# Minibinder contacts on a Streptomyces helix-turn-helix protein

The target is a sigma factor-like helix-turn-helix DNA-binding protein from Streptomyces lydicus, possibly a single domain of it.

Target sequence: MTASLGYTAFRLLYEDVYLTYAERRLGDRQAASGAVLAAFGALSAVWGEVLSSSSPAAIAWQVLDHAVCAGRPECGTAQGVDALRDVLPAEQADAVLIHRCMGMSVREAAALMGIEESTLAALLRMAERNLPRG

The binder is an 89-residue minibinder with this starting sequence: MKEKFKEILNEFEKEIEEMSPDDSGAGGLFSKVLSLFKKIINSGDSDSEEDKEEIKRELEEILDEVEGIDNAVASLITFLVRILLKELE

The two are predicted to dock like this:
Amino acid sequence: MTASLGYTAFRLLYEDVYLTYAERRLGDRQAASGAVLAAFGALSAVWGEVLSSSSPAAIAWQVLDHAVCAGRPECGTAQGVDALRDVLPAEQADAVLIHRCMGMSVREAAALMGIEESTLAALLRMAERNLPRG
Amino acid sequence: MKEKFKEILNEFEKEIEEMSPDDSGAGGLFSKVLSLFKKIINSGDSDSEEDKEEIKRELEEILDEVEGIDNAVASLITFLVRILLKELE
Repeated sequence: MTASLGYTAFRLLYEDVYLTYAERRLGDRQAASGAVLAAFGALSAVWGEVLSSSSPAAIAWQVLDHAVCAGRPECGTAQGVDALRDVLPAEQADAVLIHRCMGMSVREAAALMGIEESTLAALLRMAERNLPRG
Repeated sequence: MKEKFKEILNEFEKEIEEMSPDDSGAGGLFSKVLSLFKKIINSGDSDSEEDKEEIKRELEEILDEVEGIDNAVASLITFLVRILLKELE
């Protein structure tokens, strides 16, 4: 009961955001859809344990990242599509993508990634220091 | 969108009927979230920024109360509150 409602609520809350993120990471709408489907499939299989954890969002975010990485047979893009991860550590690249490219607030982005707002703010500050001056 | 909210509301009411009194702290917050869910669905075409701000404040207070509680009911409350906050933006 609680687990079933929790899964439905989580999908309603984050499925579209996951699709947008995956599309920006993969550059292909069908690949993004497949990755998100795989992520939710994996989550549904263990959802009760995820829901009872200290940070369901953080676990789900890691599952999504794994599915996105696996969603291309030739893992790792050559150029342009996943460029932030070429120049930034993964967490910093995600913070920039979600907050600046997708337009989510610091509060929303932190909730999505399952981390503290202060951690997200620090990731954004570190990313600014690591990005080339334009 | 309205159809998914209606399905969630139906599941909500089932969960409250099945909740143990031993979940009293989280159960009380769960009932509060259900009340706010109904308000938003029934208002549909909400017309007042003052009403939205009051509901947002109530929702944020609920998030503060469930913060640090590591169980499935608290997580569920968190997701439902965030859905409602997103709807009010």

The site centers on a hydrophobic patch formed by target L5, A9, F10, L12, L13, W47, L51 and P56, bordered by the target's N-terminus and its serines S52 to S54. Binder helices 1 and 4 cover it, while helix 3 reaches target R107.

All structures and binding outcomes here are computed, not measured. Each variant is made from the incumbent, the best design so far, and its mutations carry forward only if it improves on that design.

## Helix 4 and the serine edge

I need a binder at least as good as the incumbent. Does the E60I and S75G variant clear that bar?

Result: No, it is predicted to fall far short. Binder E60 forms a salt bridge with target R107, and binder S75 hydrogen-bonds to the backbone of target L51. Neither replacement has the side chain for these bonds, and glycine may loosen helix 4, but the variant cannot be placed reliably enough to tell what matters.

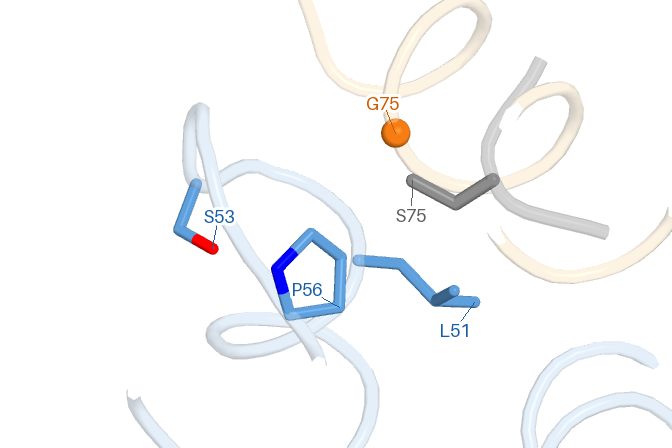
S75G near target L51, S53 and P56, with the old side chain gray, the new one orange and target residues blue. In every panel, a dashed line is a polar contact in that particular model; the text follows the consensus of the predictions, so the two can differ.

Does the F12V and A72Q variant bind the target more tightly than the incumbent?

Result: No; predicted binding is far weaker. In the incumbent, binder F12 grazes target L5 and binder A72 rests against target L51. The variant has no dependable docked arrangement, so its contacts offer no explanation.

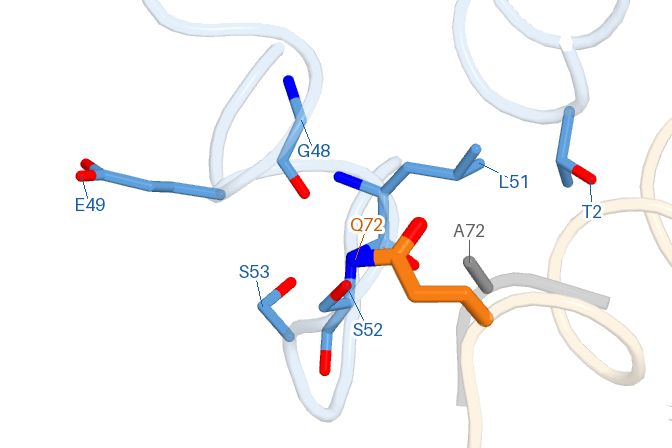
A72Q, superimposed on the earlier design's pose, near target T2, L51 and S52.

Do N71Q and S75N weaken the interaction between binder and target?

Result: No, the modelled interaction tightens, and this variant becomes the incumbent. Binder N71 only brushes target L51 and S52, whereas the longer Q71 lies against target S52 and S53. Binder N75 hydrogen-bonds to the backbone of target S53 as well as L51, and meets target P56. Better reach to this polar edge plausibly helps, though neither mutation is tested alone.

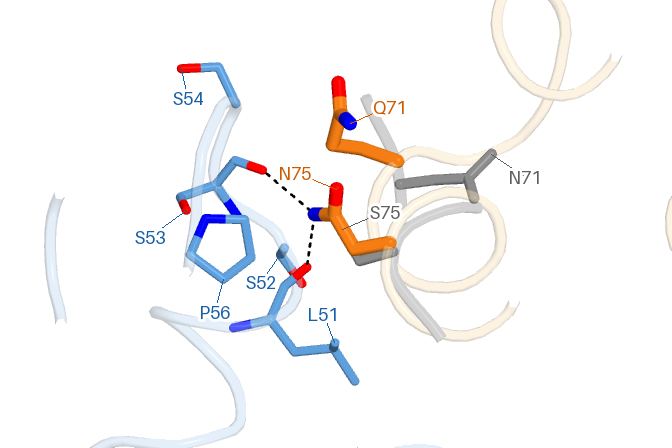
S75N and N71Q beside target L51 to S54 and P56.

## The hydrophobic patch and its rim

If we swap in E15M and K86W, does the binder hold onto the target any differently?

Result: Not really; the predicted hold is about the same. Binder M15 trades the glutamate's hydrogen bond to the target T2 backbone for packing against that residue. Binder W86 covers target L13, which the lysine only skims, yet the added nonpolar contact brings no net benefit.

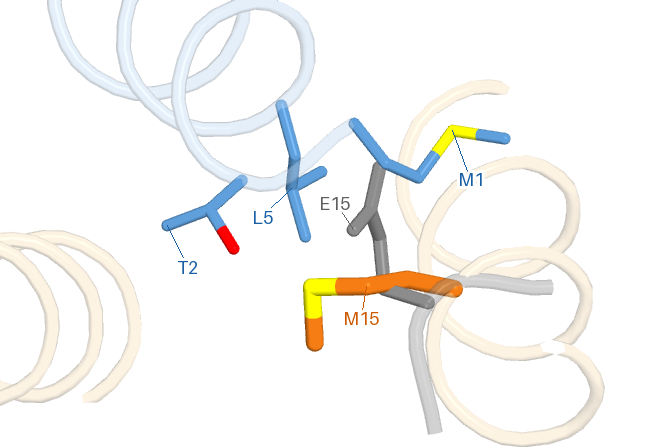
E15M beside target M1, T2 and L5.

Is the E15D and F79N variant at least as good as the incumbent?

Result: No, it falls far short in the prediction. Binder F79 nests among target G6, F10, L13, W47, L51 and P56; the small, polar N79 reaches only L13. Emptying this hydrophobic pocket is the likely cause, although binder D15 also loses the glutamate's contacts with target M1 and T2.

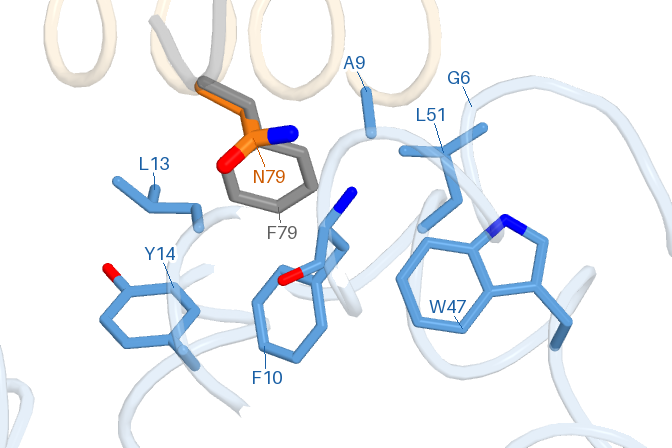
F79N among target F10, L13, W47 and L51.

Does the K4W and R82K variant bind more tightly than the incumbent?

Result: No, computed binding is essentially unchanged. Binder W4 leans on target L12, which the lysine hardly reaches. Binder K82 keeps both the arginine's positive charge and its contact with target L13.

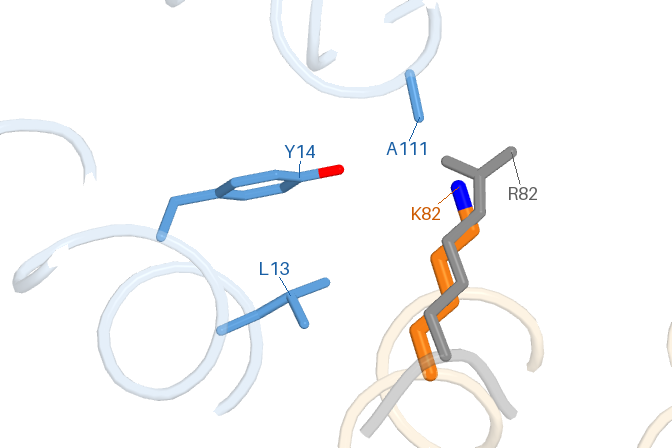
R82K near target L13, Y14 and A111.

Do K4E and R82K weaken the interaction?

Result: No, the predicted interaction is essentially unaffected. Binder E4 settles against target L12, and binder K82 again meets target L13. Position 4 accepts positive, negative and aromatic side chains, suggesting that little depends on it.

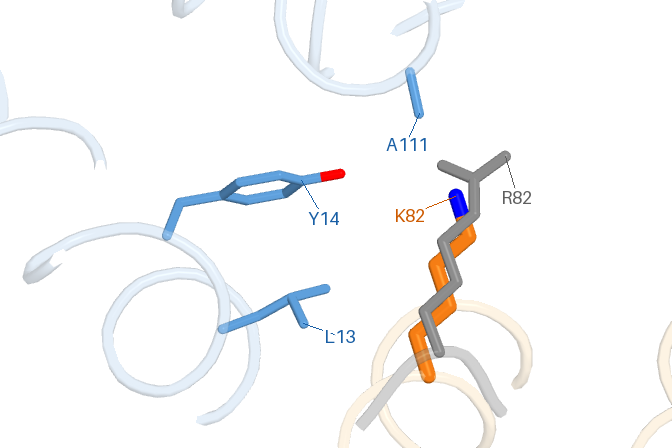
R82K alongside target L13, Y14 and A111.

With E60Y and K86R swapped in, does the binder hold on any differently?

Result: Not really; the modelled hold is much as before. Binder Y60 lies against target R107, and binder R86 touches target L13 and hydrogen-bonds to its backbone. Both replace glancing contacts, but exposed rim interactions compete with water and may be worth little.

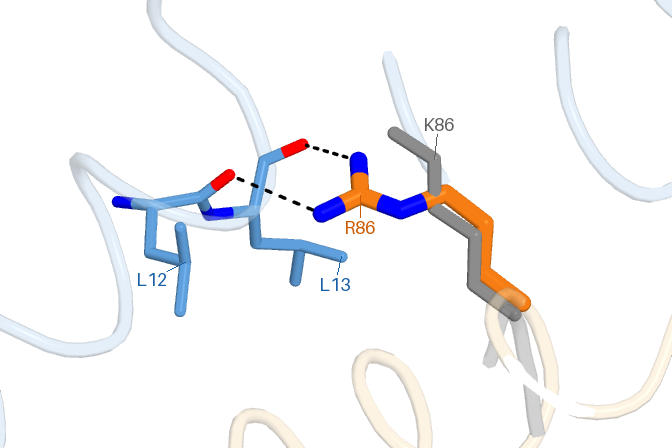
K86R beside target L12 and L13.

I need to match the incumbent or beat it. Does the F79W and R82I variant manage that?

Result: No, it is predicted to fall short. Binder W79 touches the same pocket residues as the phenylalanine, and binder I82 retains the arginine's contact with target L13. The contacts do not explain the decline; the larger ring may fit less comfortably, or isoleucine may suit the rim poorly.

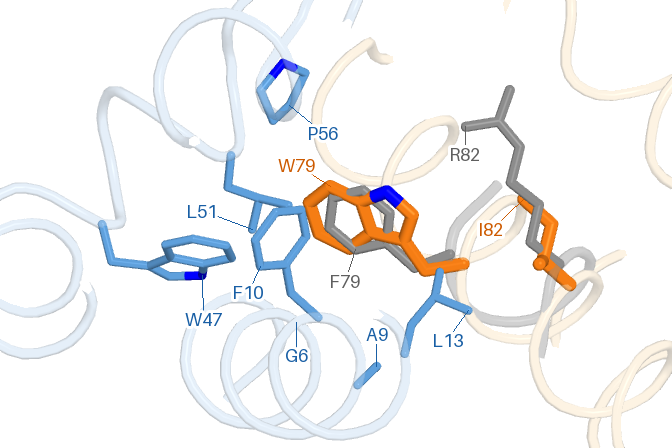
F79W and R82I with target F10, L13, W47 and L51.

## The start of helix 4 and the target's N-terminus

Does the E15R and Q71M variant bind the target more tightly?

Result: No, predicted binding stays about level. Binder R15 hydrogen-bonds to target S4 in place of T2, keeping target L5 but losing M1. Binder M71 extends the glutamine's contacts with target S52 and S53 to S54, suggesting that an amide is unnecessary here.

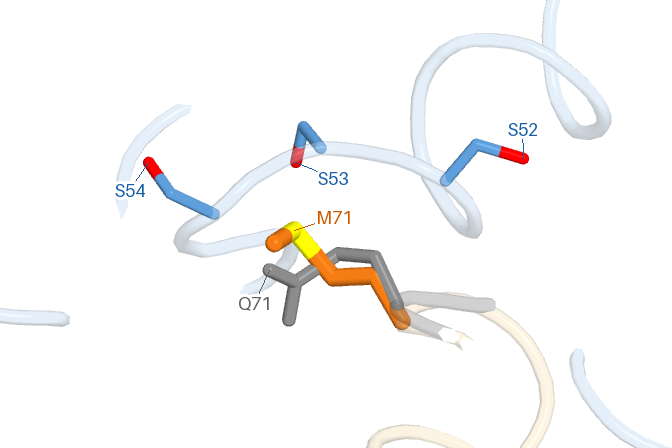
Q71M beside target S52, S53 and S54.

Do Q71R and K86R loosen the interaction?

Result: No, the computed interaction is essentially unaffected. Binder R71 also spans target S52 to S54, and binder R86 again bonds to the target L13 backbone. Position 71 appears to tolerate a long side chain whether charged or neutral.

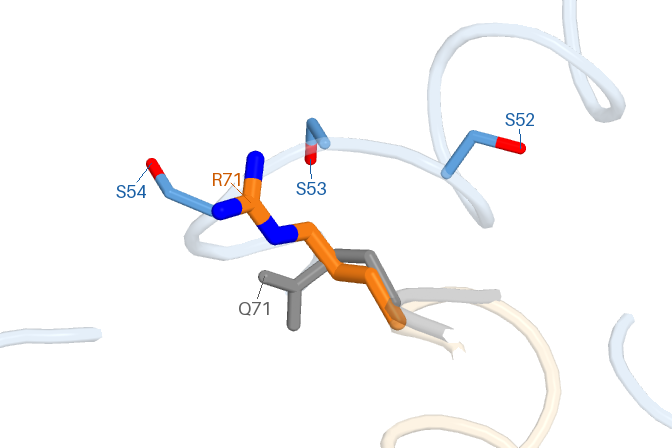
Q71R beside target S52, S53 and S54.

If we swap in F12W and Q71N, does the binder's hold change?

Result: Yes, its predicted hold is far weaker. The shorter binder N71 leaves target S52 and S53 and just grazes target L51. Binder W12 adds target G6 to the phenylalanine's contact with target L5, while binder F79 loses touch with that glycine. Lost reach, crowding by tryptophan, or both could be responsible.

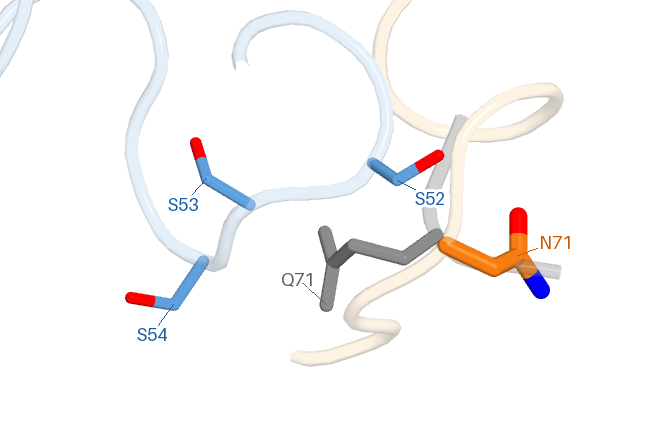
Q71N near target S52, S53 and S54.

Does the E18K and A72K variant meet the bar set by the incumbent?

Result: Yes, it is predicted to match it, so the incumbent stays. Binder residue 18 only skims target M1 with either charge. Binder K72 keeps the alanine's contact with target L51 and adds target T2, a gain perhaps offset as binder Q71 loses target S52 and binder L76 loses target T2.

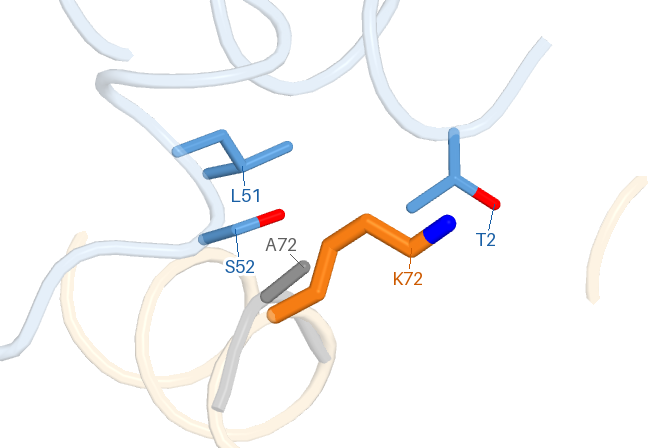
A72K near target T2, L51 and S52.

Does the A72F and I83V variant bind more tightly than the incumbent?

Result: No; modelled binding is weaker. Binder F72 reaches beyond target L51 to T2, A3 and S52, but the shortened binder V83 loses target L13, and binder F79 loses target G6 and L13. Extra contact at the edge seems not to compensate for a looser center.

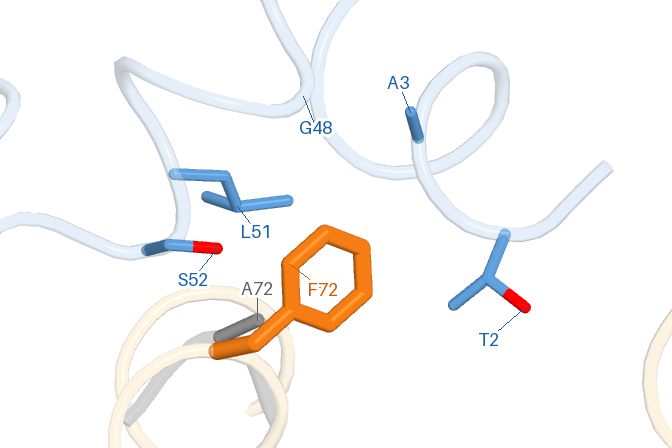
A72F among target T2, A3, L51 and S52.

Do F12L and E15V weaken the interaction between binder and target?

Result: No, the predicted interaction tightens greatly, making this variant the incumbent. Binder L12 keeps the phenylalanine's contact with target L5. Binder V15 sits against target M1 and T2, giving up the glutamate's hydrogen bond and its contact with target L5, while binder I8 shifts from target L12 to L5. Compact nonpolar side chains may seat helix 1 better, but the two contributions cannot be separated.

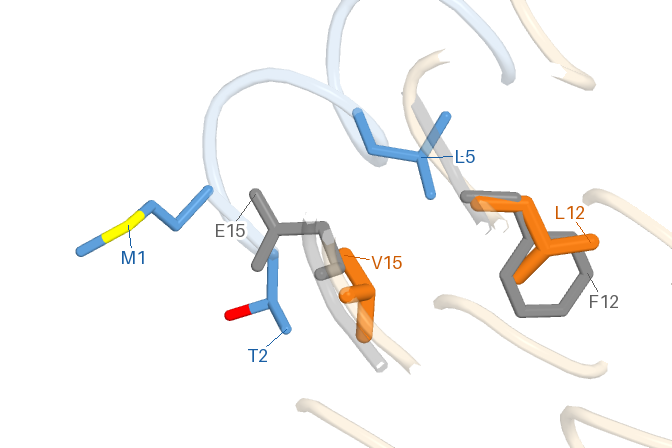
E15V and F12L beside target M1, T2 and L5.

## Along the target's first helix and the flanks

With S43E and I83V swapped in, does the binder hold on any differently?

Result: Yes, it is predicted to lose hold. Binder residue 43, on helix 2, has no lasting target contact in either form. Binder V83 still meets target A9, L12 and L13, but binder F79 again loses target G6 and L13. That recurrence suggests the isoleucine helps keep the neighboring ring seated.

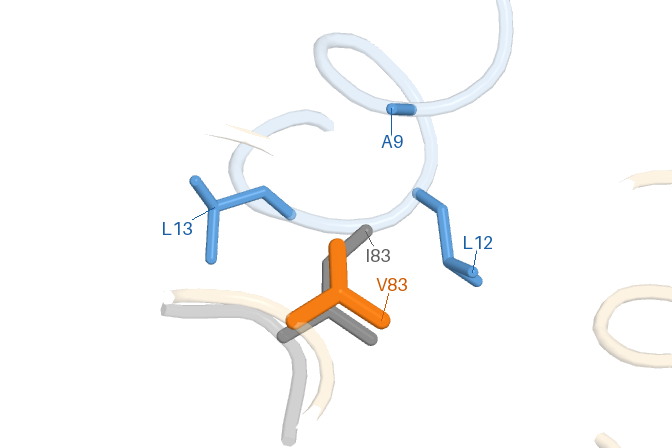
I83V against target A9, L12 and L13.

I need a binder no worse than the incumbent. Does the E18D and L80F variant qualify?

Result: No, the prediction puts it far below. Binder D18, like the glutamate, makes only glancing contact. Binder F80 presses on target A9, which the leucine merely brushes, while binder I8 and L12 lose target L5 and binder V15 loses target T2. The bulky ring may be displacing helix 1.

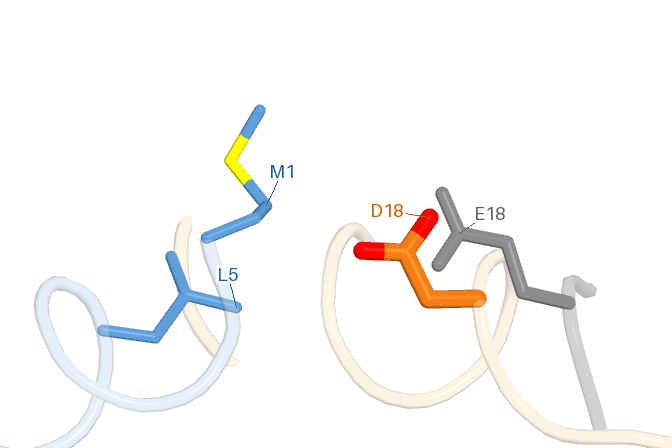
E18D near target M1 and L5.

Does the Q71H and R82Y variant bind the target more tightly?

Result: No, expected binding is essentially unchanged. Binder H71 keeps the contacts with target S52 to S54 and adds a hydrogen bond to the S52 backbone. Binder Y82 reaches target A111 as well as L13, but binder K86 loses its bond to the target L13 backbone, so the changes may cancel.

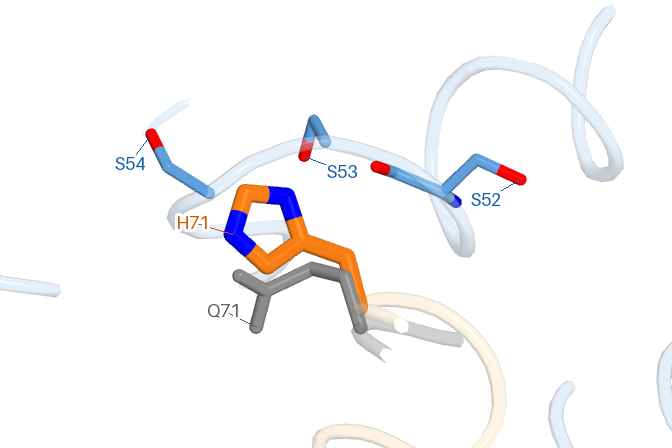
Q71H beside target S52, S53 and S54.

Do I8R and I83F weaken the interaction?

Result: Yes, they sharply weaken the modelled interaction. Binder R8 leaves target L5 for target L12 and a salt bridge with target D16, while binder F83 loses the isoleucine's contact with target A9. Binder K4 and E11 also exchange packing for salt bridges, which apparently cannot replace a close hydrophobic fit.

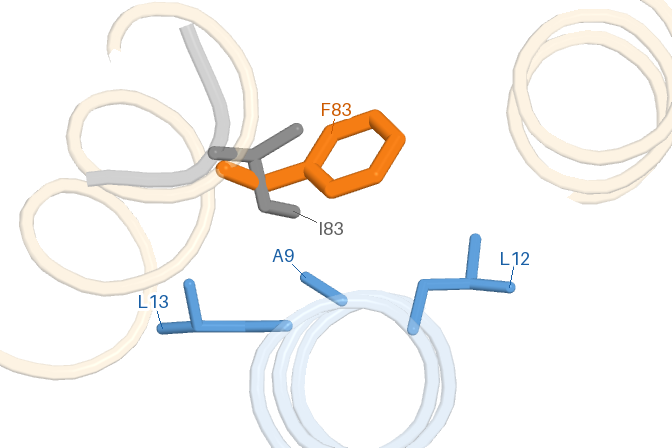
I83F near target A9, L12 and L13.

## The whole interface

The best design carries F12L, E15V, N71Q and S75N. It is predicted to be far better than the start, and its interface is modelled with confidence.

Final sequence: MKEKFKEILNELEKVIEEMSPDDSGAGGLFSKVLSLFKKIINSGDSDSEEDKEEIKRELEEILDEVEGIDQAVANLITFLVRILLKELE

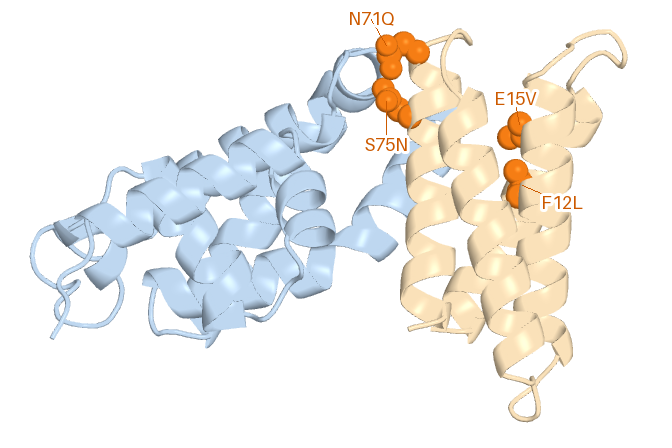
The final complex, with the target pale blue, the binder pale orange and side chains that differ from the start as orange spheres.

The predictions favor a closely fitted hydrophobic center, with binder F79 in the pocket around target F10 and W47, and binder I83 across target A9, L12 and L13. On binder helix 1, they favor leucine at 12 together with valine at 15, covering target L5, M1 and T2. At the serine edge, they favor binder N75 bonding to the target backbone, paired with a residue at 71 that reaches farther than asparagine: glutamine, methionine, arginine or histidine.

Binder positions 4, 18, 60, 82 and 86 accept some substitutions without predicted gain. Because mutations come in pairs, individual blame is uncertain, but the predictions argue against resizing binder F79 or I83, and against phenylalanine at 80, glycine at 75, and valine or tryptophan at 12. They also disfavor adding rim contacts or salt bridges at the expense of the central packing.